Mutating a minibinder against a CPCC domain protein

A phenylalanine, set in a loop between nearby aspartates, marked one side of the binding site on the cysteine-rich CPCC domain-containing protein from a Clostridiales bacterium. The binder was a helical minibinder of 71 residues. All structures and effects on binding here were a prediction model's estimates, and none was measured.

Target sequence, possibly one domain of the protein: MNIGIECPVCGRDKFEDFSDLDSCSVCGWKINVVQYDDHDYSNGNNALSVNECKLEWSLLNNEKTKDTAQKLKSEFTEAMHGLRREFREKGRIKSGMTCDEIRQREIKEREGYVERLEELNKA

Starting binder: MSPRERLKEIFKEFLRKKTLKEKSEVYKKGQKAYFKASLKFKKAGDMKELLKVRKIMKKIFESFQDFKLMQ

The two are predicted to dock like this:
């Protein structure tokens, strides 16, 4: 009998095991075994680490910060989608963008986003 | 076979597979092996081995992400 793996961000959903590719139904955290085990590991199935996701989640659920946090999240999401779109388009026309280059740009976007969340949390 | 050696063998198997379906199957095997090893080493307080197996699992993950980007 499997008692499940509790979502490490919100604690309100359980996963059957790490072979699932599902997301938490409450907070959206995507299953990833290394991120589950190392709460400071970024750039897995979730760009944010578990600890960064907890910060984001708290700001999205705070009346004073939720509107700003949602705007920041939307901007970050669009920036990440834009990078993936650029990579796919450049690949079709023989772009010079490598997997490592897109990974590094995604890391920069995450770092900027997390910094803004941290600034919002201090305010 | 040690957990670290098992994960290295899984990574070799992962690299040999050519299709998304095949790589995904091996990747899931790697995740289960890593989680089992991580629990063992955490209980034993063996942070050295834990970090070694984690590094291998990170390499498998990054290789899988690269493969998916190139599809």
């Amino acid at each position: 009998m499997n008692i499940g793996i509790e979502c490490p961000v919100c604690g309100r959903d359980k996963f059957e095991d790490f072979s699932d590719l599902d997301s938490c139904s409450v907070c959206g955290w995507k299953i990833n075994v290394v991120q589950y085990d190392d709460h400071d590991y970024s750039n897995g199935n979730n760009a944010l680490s578990v600890n960064e996701c907890k910060l984001e989640w708290s700001l999205l659920n705070n009346e004073k910060t939720k509107d700003t946090a949602q705007k920041l999240k939307s901007e970050f999401t669009e920036a990440m989608h834009g990078l993936r779109r650029e990579f796919r388009e450049k690949g079709r026309i023989k772009s010079g963008m490598t997997c490592d280059e897109i990974r590094q740009r995604e890391i920069k976007e995450r770092e900027g986003y997390v910094e803004r969340l941290e600034e919002l949390n201090k305010a | 076979m040690s957990p670290r050696e098992r994960l290295k063998e899984i990574f070799k198997e992962f690299l040999r597979k050519k299709t998304l379906k095949e790589k995904s199957e091996v990747y899931k095997k790697g995740q289960k092996a890593y989680f089992k090893a991580s629990l063992k080493f955490k209980k034993a307080g063996d942070m050295k081995e834990l970090l070694k197996v984690r590094k291998i699992m990170k390499k498998i993950f990054e290789s899988f992400q690269d493969f998916k980007l190139m599809q």

At the start, the binder's second helix lay against target Phe18 and the helical stretch from Val33 to Asp37. Its third helix ran past target Tyr41 to Arg84, Phe87, Cys99 and Arg103. Each round mutated the current lead, the best design up to that point.

Round 1. Ser38→Lys, in the second helix, yielded a binder predicted to be looser, and was dropped. Serine had only grazed target Asp37, whereas lysine formed a salt bridge with it. However, binder Phe35 lost target Val33 and Tyr36, and binder Tyr34 lost target Val34. That packing may have been worth more than the new charge pair.

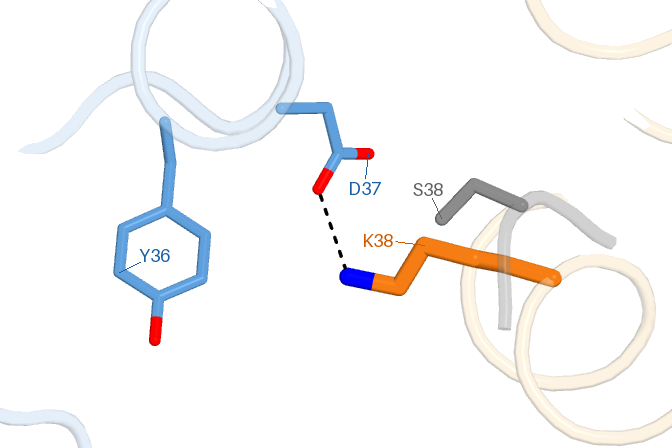
Ser38→Lys near target Tyr36 and Asp37, with the old side chain gray, the new one orange and target residues blue, as in every close-up. Only one of the repeated predictions is pictured each time, with dashes for its possible hydrogen bonds; the discussion ignores those that don't recur across predictions.

Round 2. Leu39→Ile with Phe61→Leu sent predicted binding up, and the pair became the current lead. Neither residue at 39 made steady target contact. In the third helix, Leu61 kept target Gly44 but released Asn45. Binder Gln65 gained hydrogen bonds to the backbone of target Asn43 and Gly44, and binder Leu69 reached target Ile102. The helix may have seated better, though neither mutation could be credited alone.

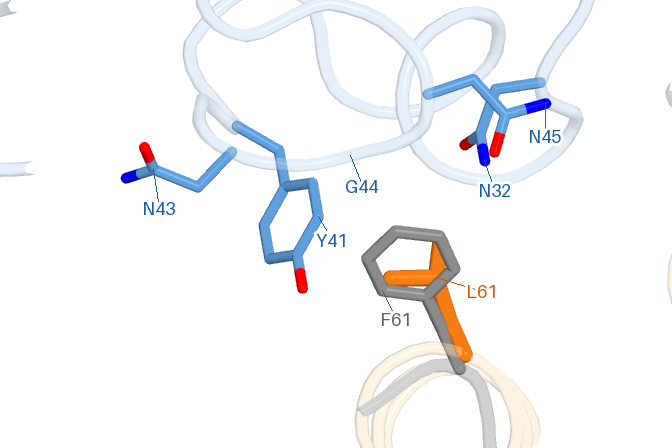
Phe61→Leu with target Asn32, Tyr41, Asn43, Gly44 and Asn45.

Round 3. With Leu69→Val in place, the target was predicted to be engaged less well, so leucine stayed. Near the end of the third helix, it had nestled among target Arg84, Phe87, Cys99 and Ile102. Valine touched only Arg84 and was probably too short for this largely nonpolar patch.

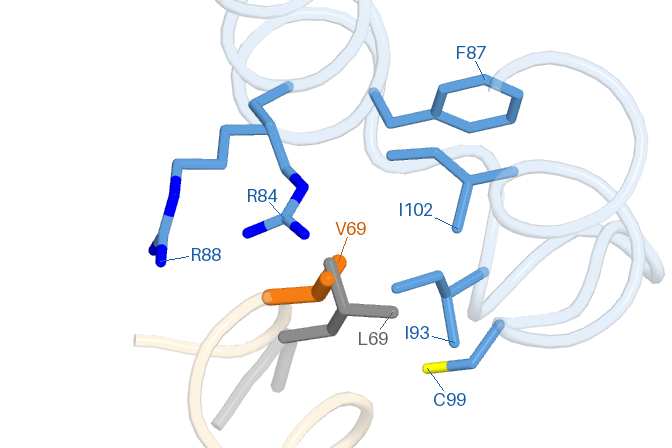
Leu69→Val with target Arg84, Phe87, Cys99 and Ile102.

Round 4. Swapping in Tyr34→Gln and Met70→Phe left an equally good binder by prediction, and the current lead stood. Gln34 preserved the contact with target Val33 and a hydrogen bond to Asp37, though it no longer packed against the aspartate. Phe70, like methionine, met target Phe87 and Cys99. Both apparently did much the same job as before.

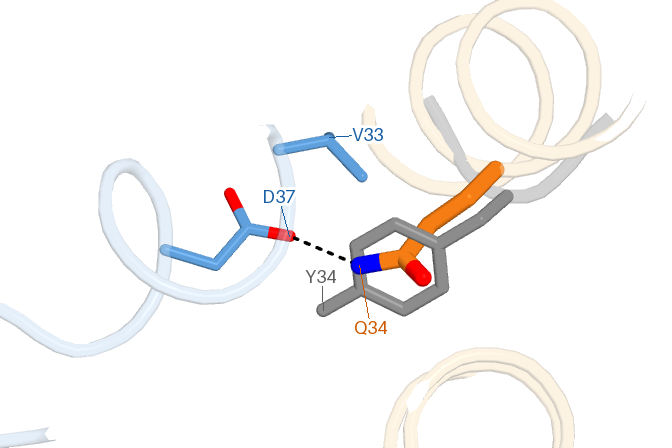
Tyr34→Gln with target Val33 and Asp37.

Round 5. The Ser38→Thr, Lys58→Asp variant was predicted to bind less avidly and was set aside. Threonine, like serine, only brushed target Asp37. Asp58, in the third helix, hydrogen-bonded to target Tyr41 but gave up lysine's contact with Val34 and salt bridge with Asp38. An acid plausibly suited this acidic surface poorly, although the mutations were not separated.

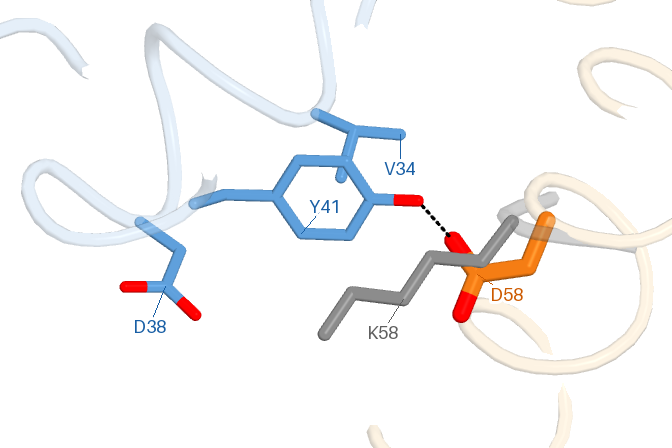
Lys58→Asp with target Val34, Asp38 and Tyr41.

Round 6. Gln31→Val, in the second helix, yielded a binder computed to be equivalent to the current lead, which was retained. Valine still lay against target Phe18 and Val33 but could not make glutamine's hydrogen bond to the Val33 backbone. That bond seemed dispensable.

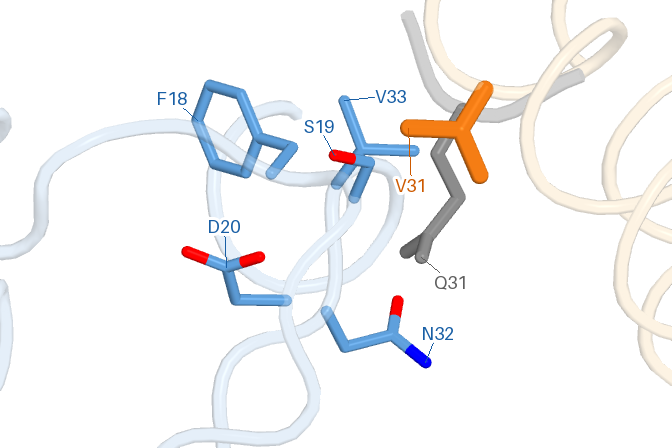
Gln31→Val with target Phe18, Asn32 and Val33.

Round 7. Lys42→His, further along that helix, left predicted binding flat and was not adopted. A salt bridge with target Asp37 became a hydrogen bond, suggesting that a polar partner sufficed here.

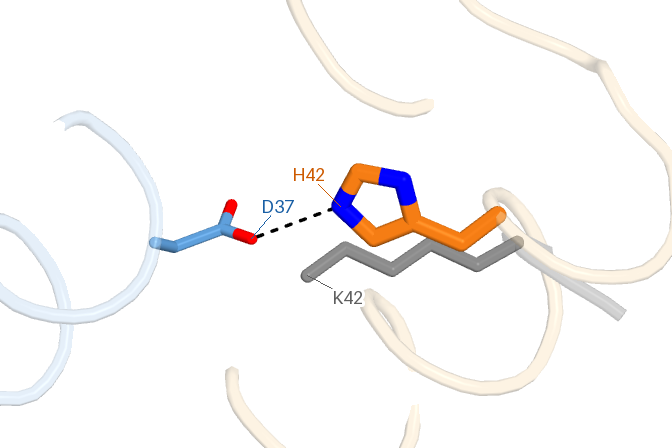
Lys42→His with target Asp37.

Round 8. With Leu69→Glu in place, modelled engagement of the target was far worse, and the mutation was discarded. Glutamate formed a salt bridge with target Arg84 and still touched Phe87, but lost Cys99 and Ile102. As with valine, the nonpolar patch was left partly uncovered, and pressing a charge against it probably added to the cost.

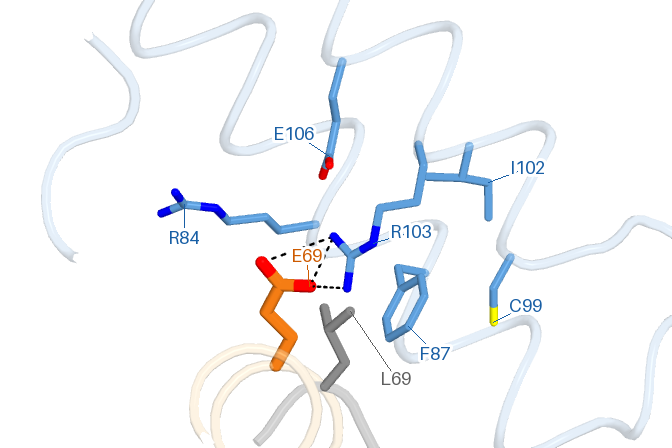
Leu69→Glu with target Arg84, Phe87, Cys99 and Ile102.

Round 9. Swapping in Phe35→Gln left predicted affinity about level, so the current lead remained. From the second helix, the ring had touched target Ile5, Phe18, Val33 and Tyr36, whereas glutamine kept only Phe18. The contacts did not explain why this cost so little.

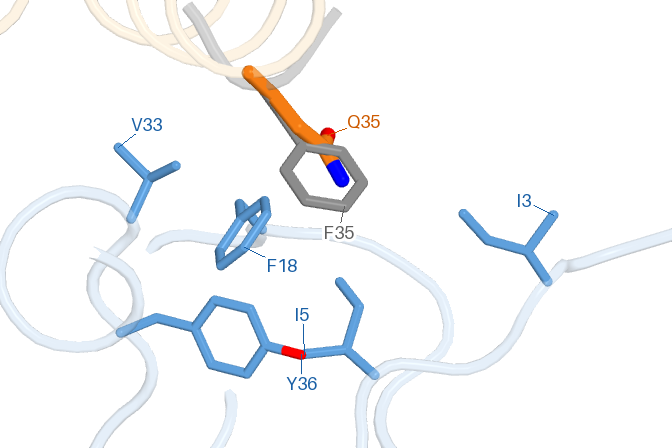
Phe35→Gln with target Ile5, Phe18, Val33 and Tyr36.

Round 10. The Phe35→Tyr variant was expected to bind about as well as the current lead and did not replace it. Tyrosine retained target Phe18, Val33 and Tyr36 while trading Ile5 for Asn2. The added hydroxyl appeared to be accommodated without benefit.

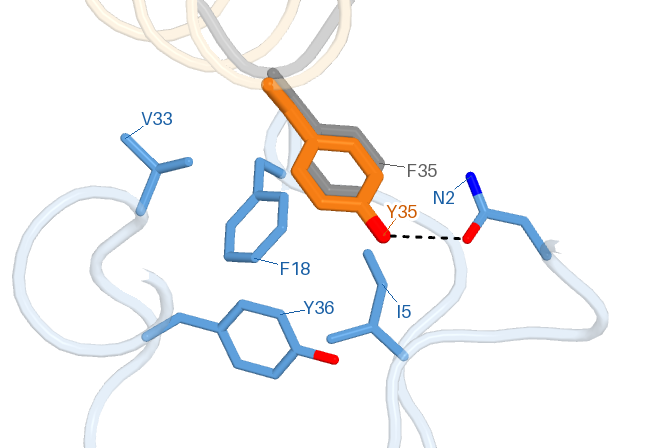
Phe35→Tyr with target Asn2, Ile5, Phe18, Val33 and Tyr36.

Round 11. Met57→Arg with Glu62→Arg, both in the third helix, yielded a far looser binder in the prediction and was rejected. Arg57 kept target Val34 and added Val33, bringing a charge to nonpolar side chains. Arg62 lay against target Arg103, as glutamate had, but now with like charges close together. Either mismatch, or both, could have been responsible.

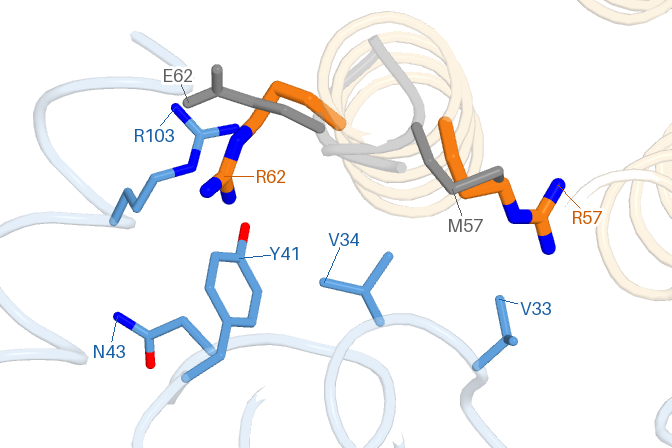
Met57→Arg and Glu62→Arg with target Val33, Val34 and Arg103.

Round 12. Gln31→Ser raised predicted binding and was carried forward. Serine touched only target Val33, giving up the backbone hydrogen bond and, in this model, Phe18. Meanwhile binder Phe64 gained contact with target Asp20. Since valine had made no difference, a still smaller side chain may have let the binder settle closer to this loop.

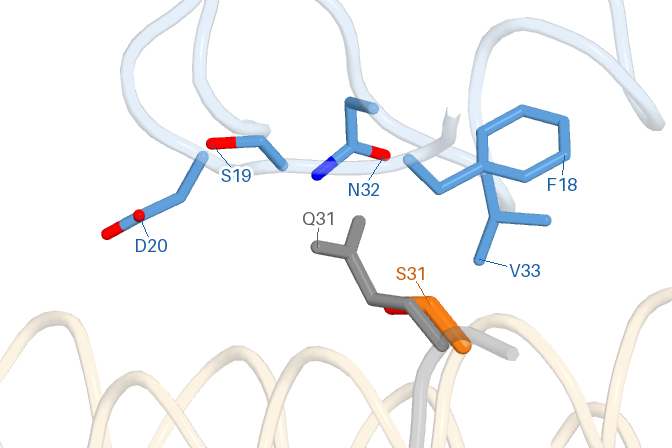
Gln31→Ser with target Phe18, Asp20 and Val33.

Round 13. With Ser24→Ala and Leu61→Glu in place, the target was predicted to be engaged as well as before, and neither was kept. Position 24, in the second helix, had no stable target contact with either residue. Leu61 had by now rested against target Tyr41, and glutamate instead hydrogen-bonded to Asn32, perhaps an even exchange.

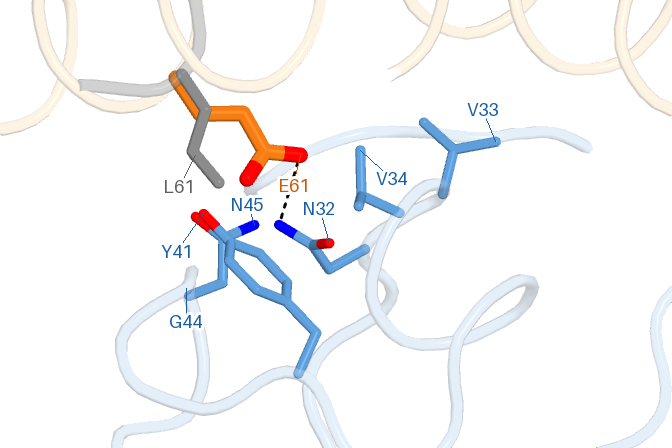
Leu61→Glu with target Asn32 and Tyr41.

Round 14. Swapping in Ser24→Arg made the binder stronger by prediction, and it became the current lead. Where serine had fallen short of the target, arginine lay along Asp20 and Leu21 and formed a salt bridge with Asp20. Binder Lys28 also gained target Phe18. Length and positive charge together probably extended the interface along this acidic loop.

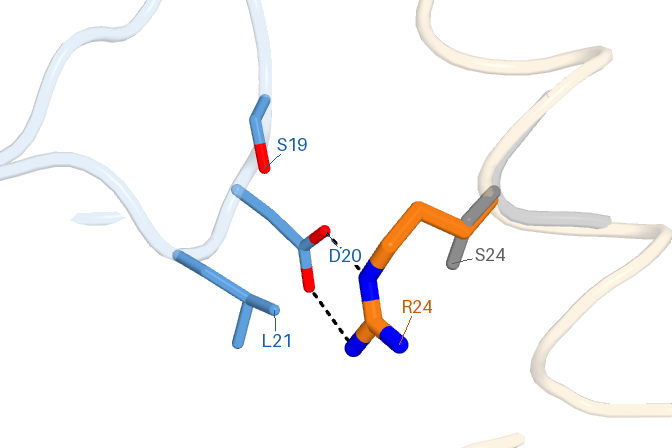
Ser24→Arg with target Ser19, Asp20 and Leu21.

Round 15. The Lys58→Arg variant was predicted to bind about as avidly, so lysine stayed. Arginine kept target Val34 and Tyr41 and formed a salt bridge with Asp38, but binder Arg54 lost its own bridge to that aspartate. The interaction seemed merely to have changed hands.

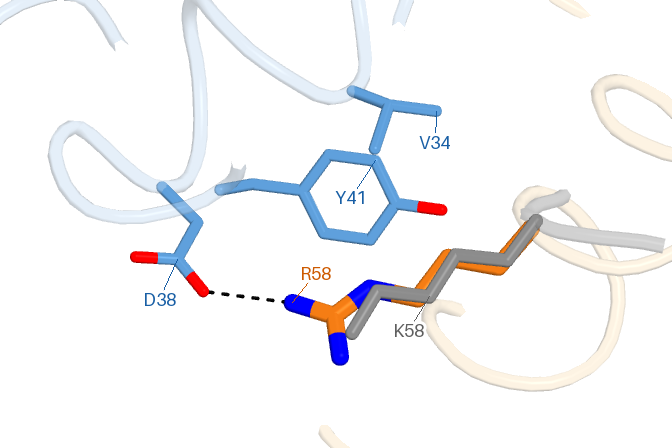
Lys58→Arg with target Val34, Asp38 and Tyr41.

Round 16. Lys68→Asn, late in the third helix, yielded a looser predicted binder and was dropped. Lysine had formed a salt bridge with target Asp20, while the shorter, neutral asparagine found no lasting partner. Binder Lys28 and Ser31 also lost contact with target Phe18, suggesting that the bridge helped hold this loop.

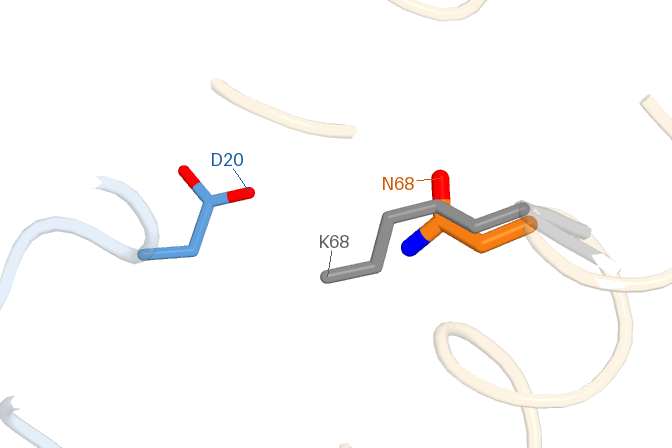
Lys68→Asn with target Asp20.

Round 17. Arg24→Val sent predicted binding down, and arginine was retained. The salt bridge with target Asp20 and the packing along Asp20 and Leu21 disappeared. Like serine and alanine, valine apparently could not span the gap.

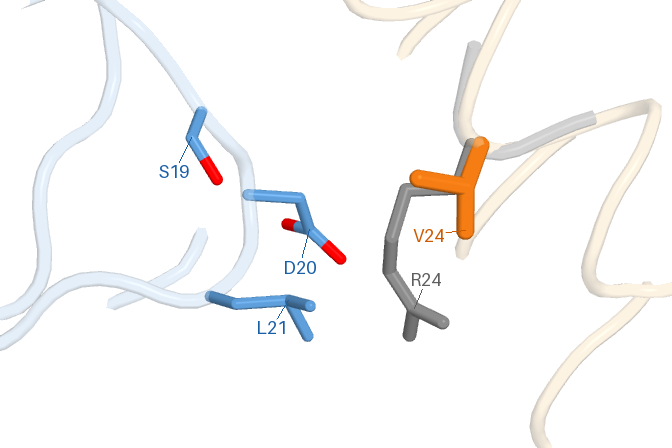
Arg24→Val with target Ser19, Asp20 and Leu21.

Round 18. With Tyr34→Arg in place, predicted engagement was far worse, and the current lead stood. Arginine kept target Val33 and replaced tyrosine's packing and hydrogen bond at Asp37 with a salt bridge. Binder Phe35 lost target Val33, but that had also happened with glutamine, so loss of the ring was an incomplete explanation. Binder Lys42 and Arg54 already paired with Asp37, and another positive charge may have crowded them.

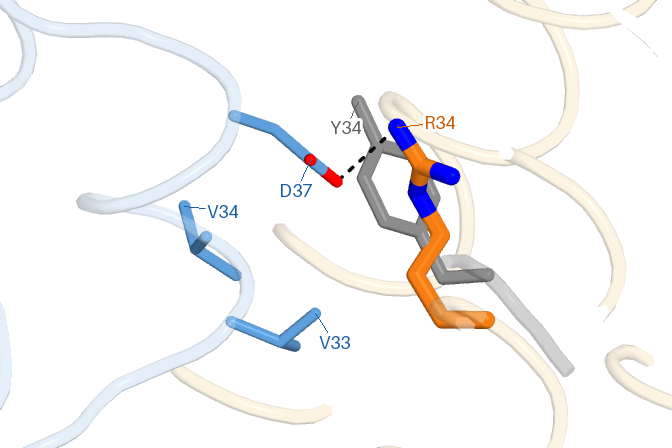
Tyr34→Arg with target Val33, Val34 and Asp37.

The best design came from round 14 and carried Ser24→Arg, Gln31→Ser, Leu39→Ile and Phe61→Leu. It was predicted to bind far better than the starting binder, with a confidently modelled interface.

Final binder: MSPRERLKEIFKEFLRKKTLKEKREVYKKGSKAYFKASIKFKKAGDMKELLKVRKIMKKILESFQDFKLMQ

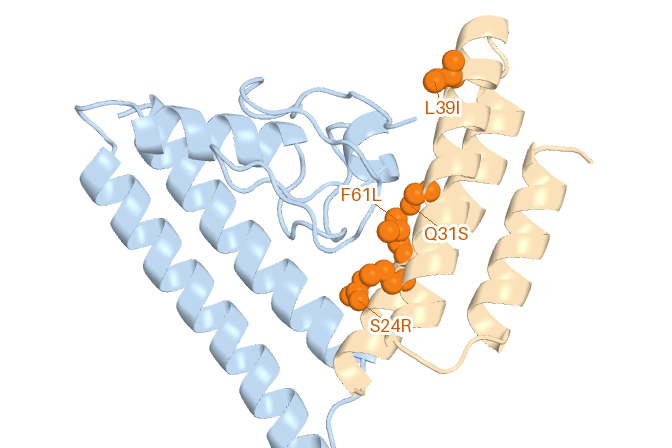
The final complex, with the target pale blue, the binder pale orange and side chains that differ from the start shown as orange spheres.

For this target, the predictions favored long, positive side chains at binder positions 24 and 68, both reaching target Asp20, and leucine at 69 to cover target Phe87, Cys99 and Ile102. Facing target Val33, they favored a small serine at 31 and a neutral hydrogen-bonding residue at 34. Lysine or arginine suited 58, near target Asp38, while 35 and 42 tolerated the substitutions tried, as did 61 and 70 within paired mutations.

The predictions disfavored a shorter or charged residue at binder position 69, short ones at 24 and 68, and further positive charge at 34 or 38 beside target Asp37. Tested only in pairs, aspartate at 58 and arginines at 57 and 62 also fared poorly. The modelled gain from a salt bridge came where it reached new target surface and left the existing packing largely intact.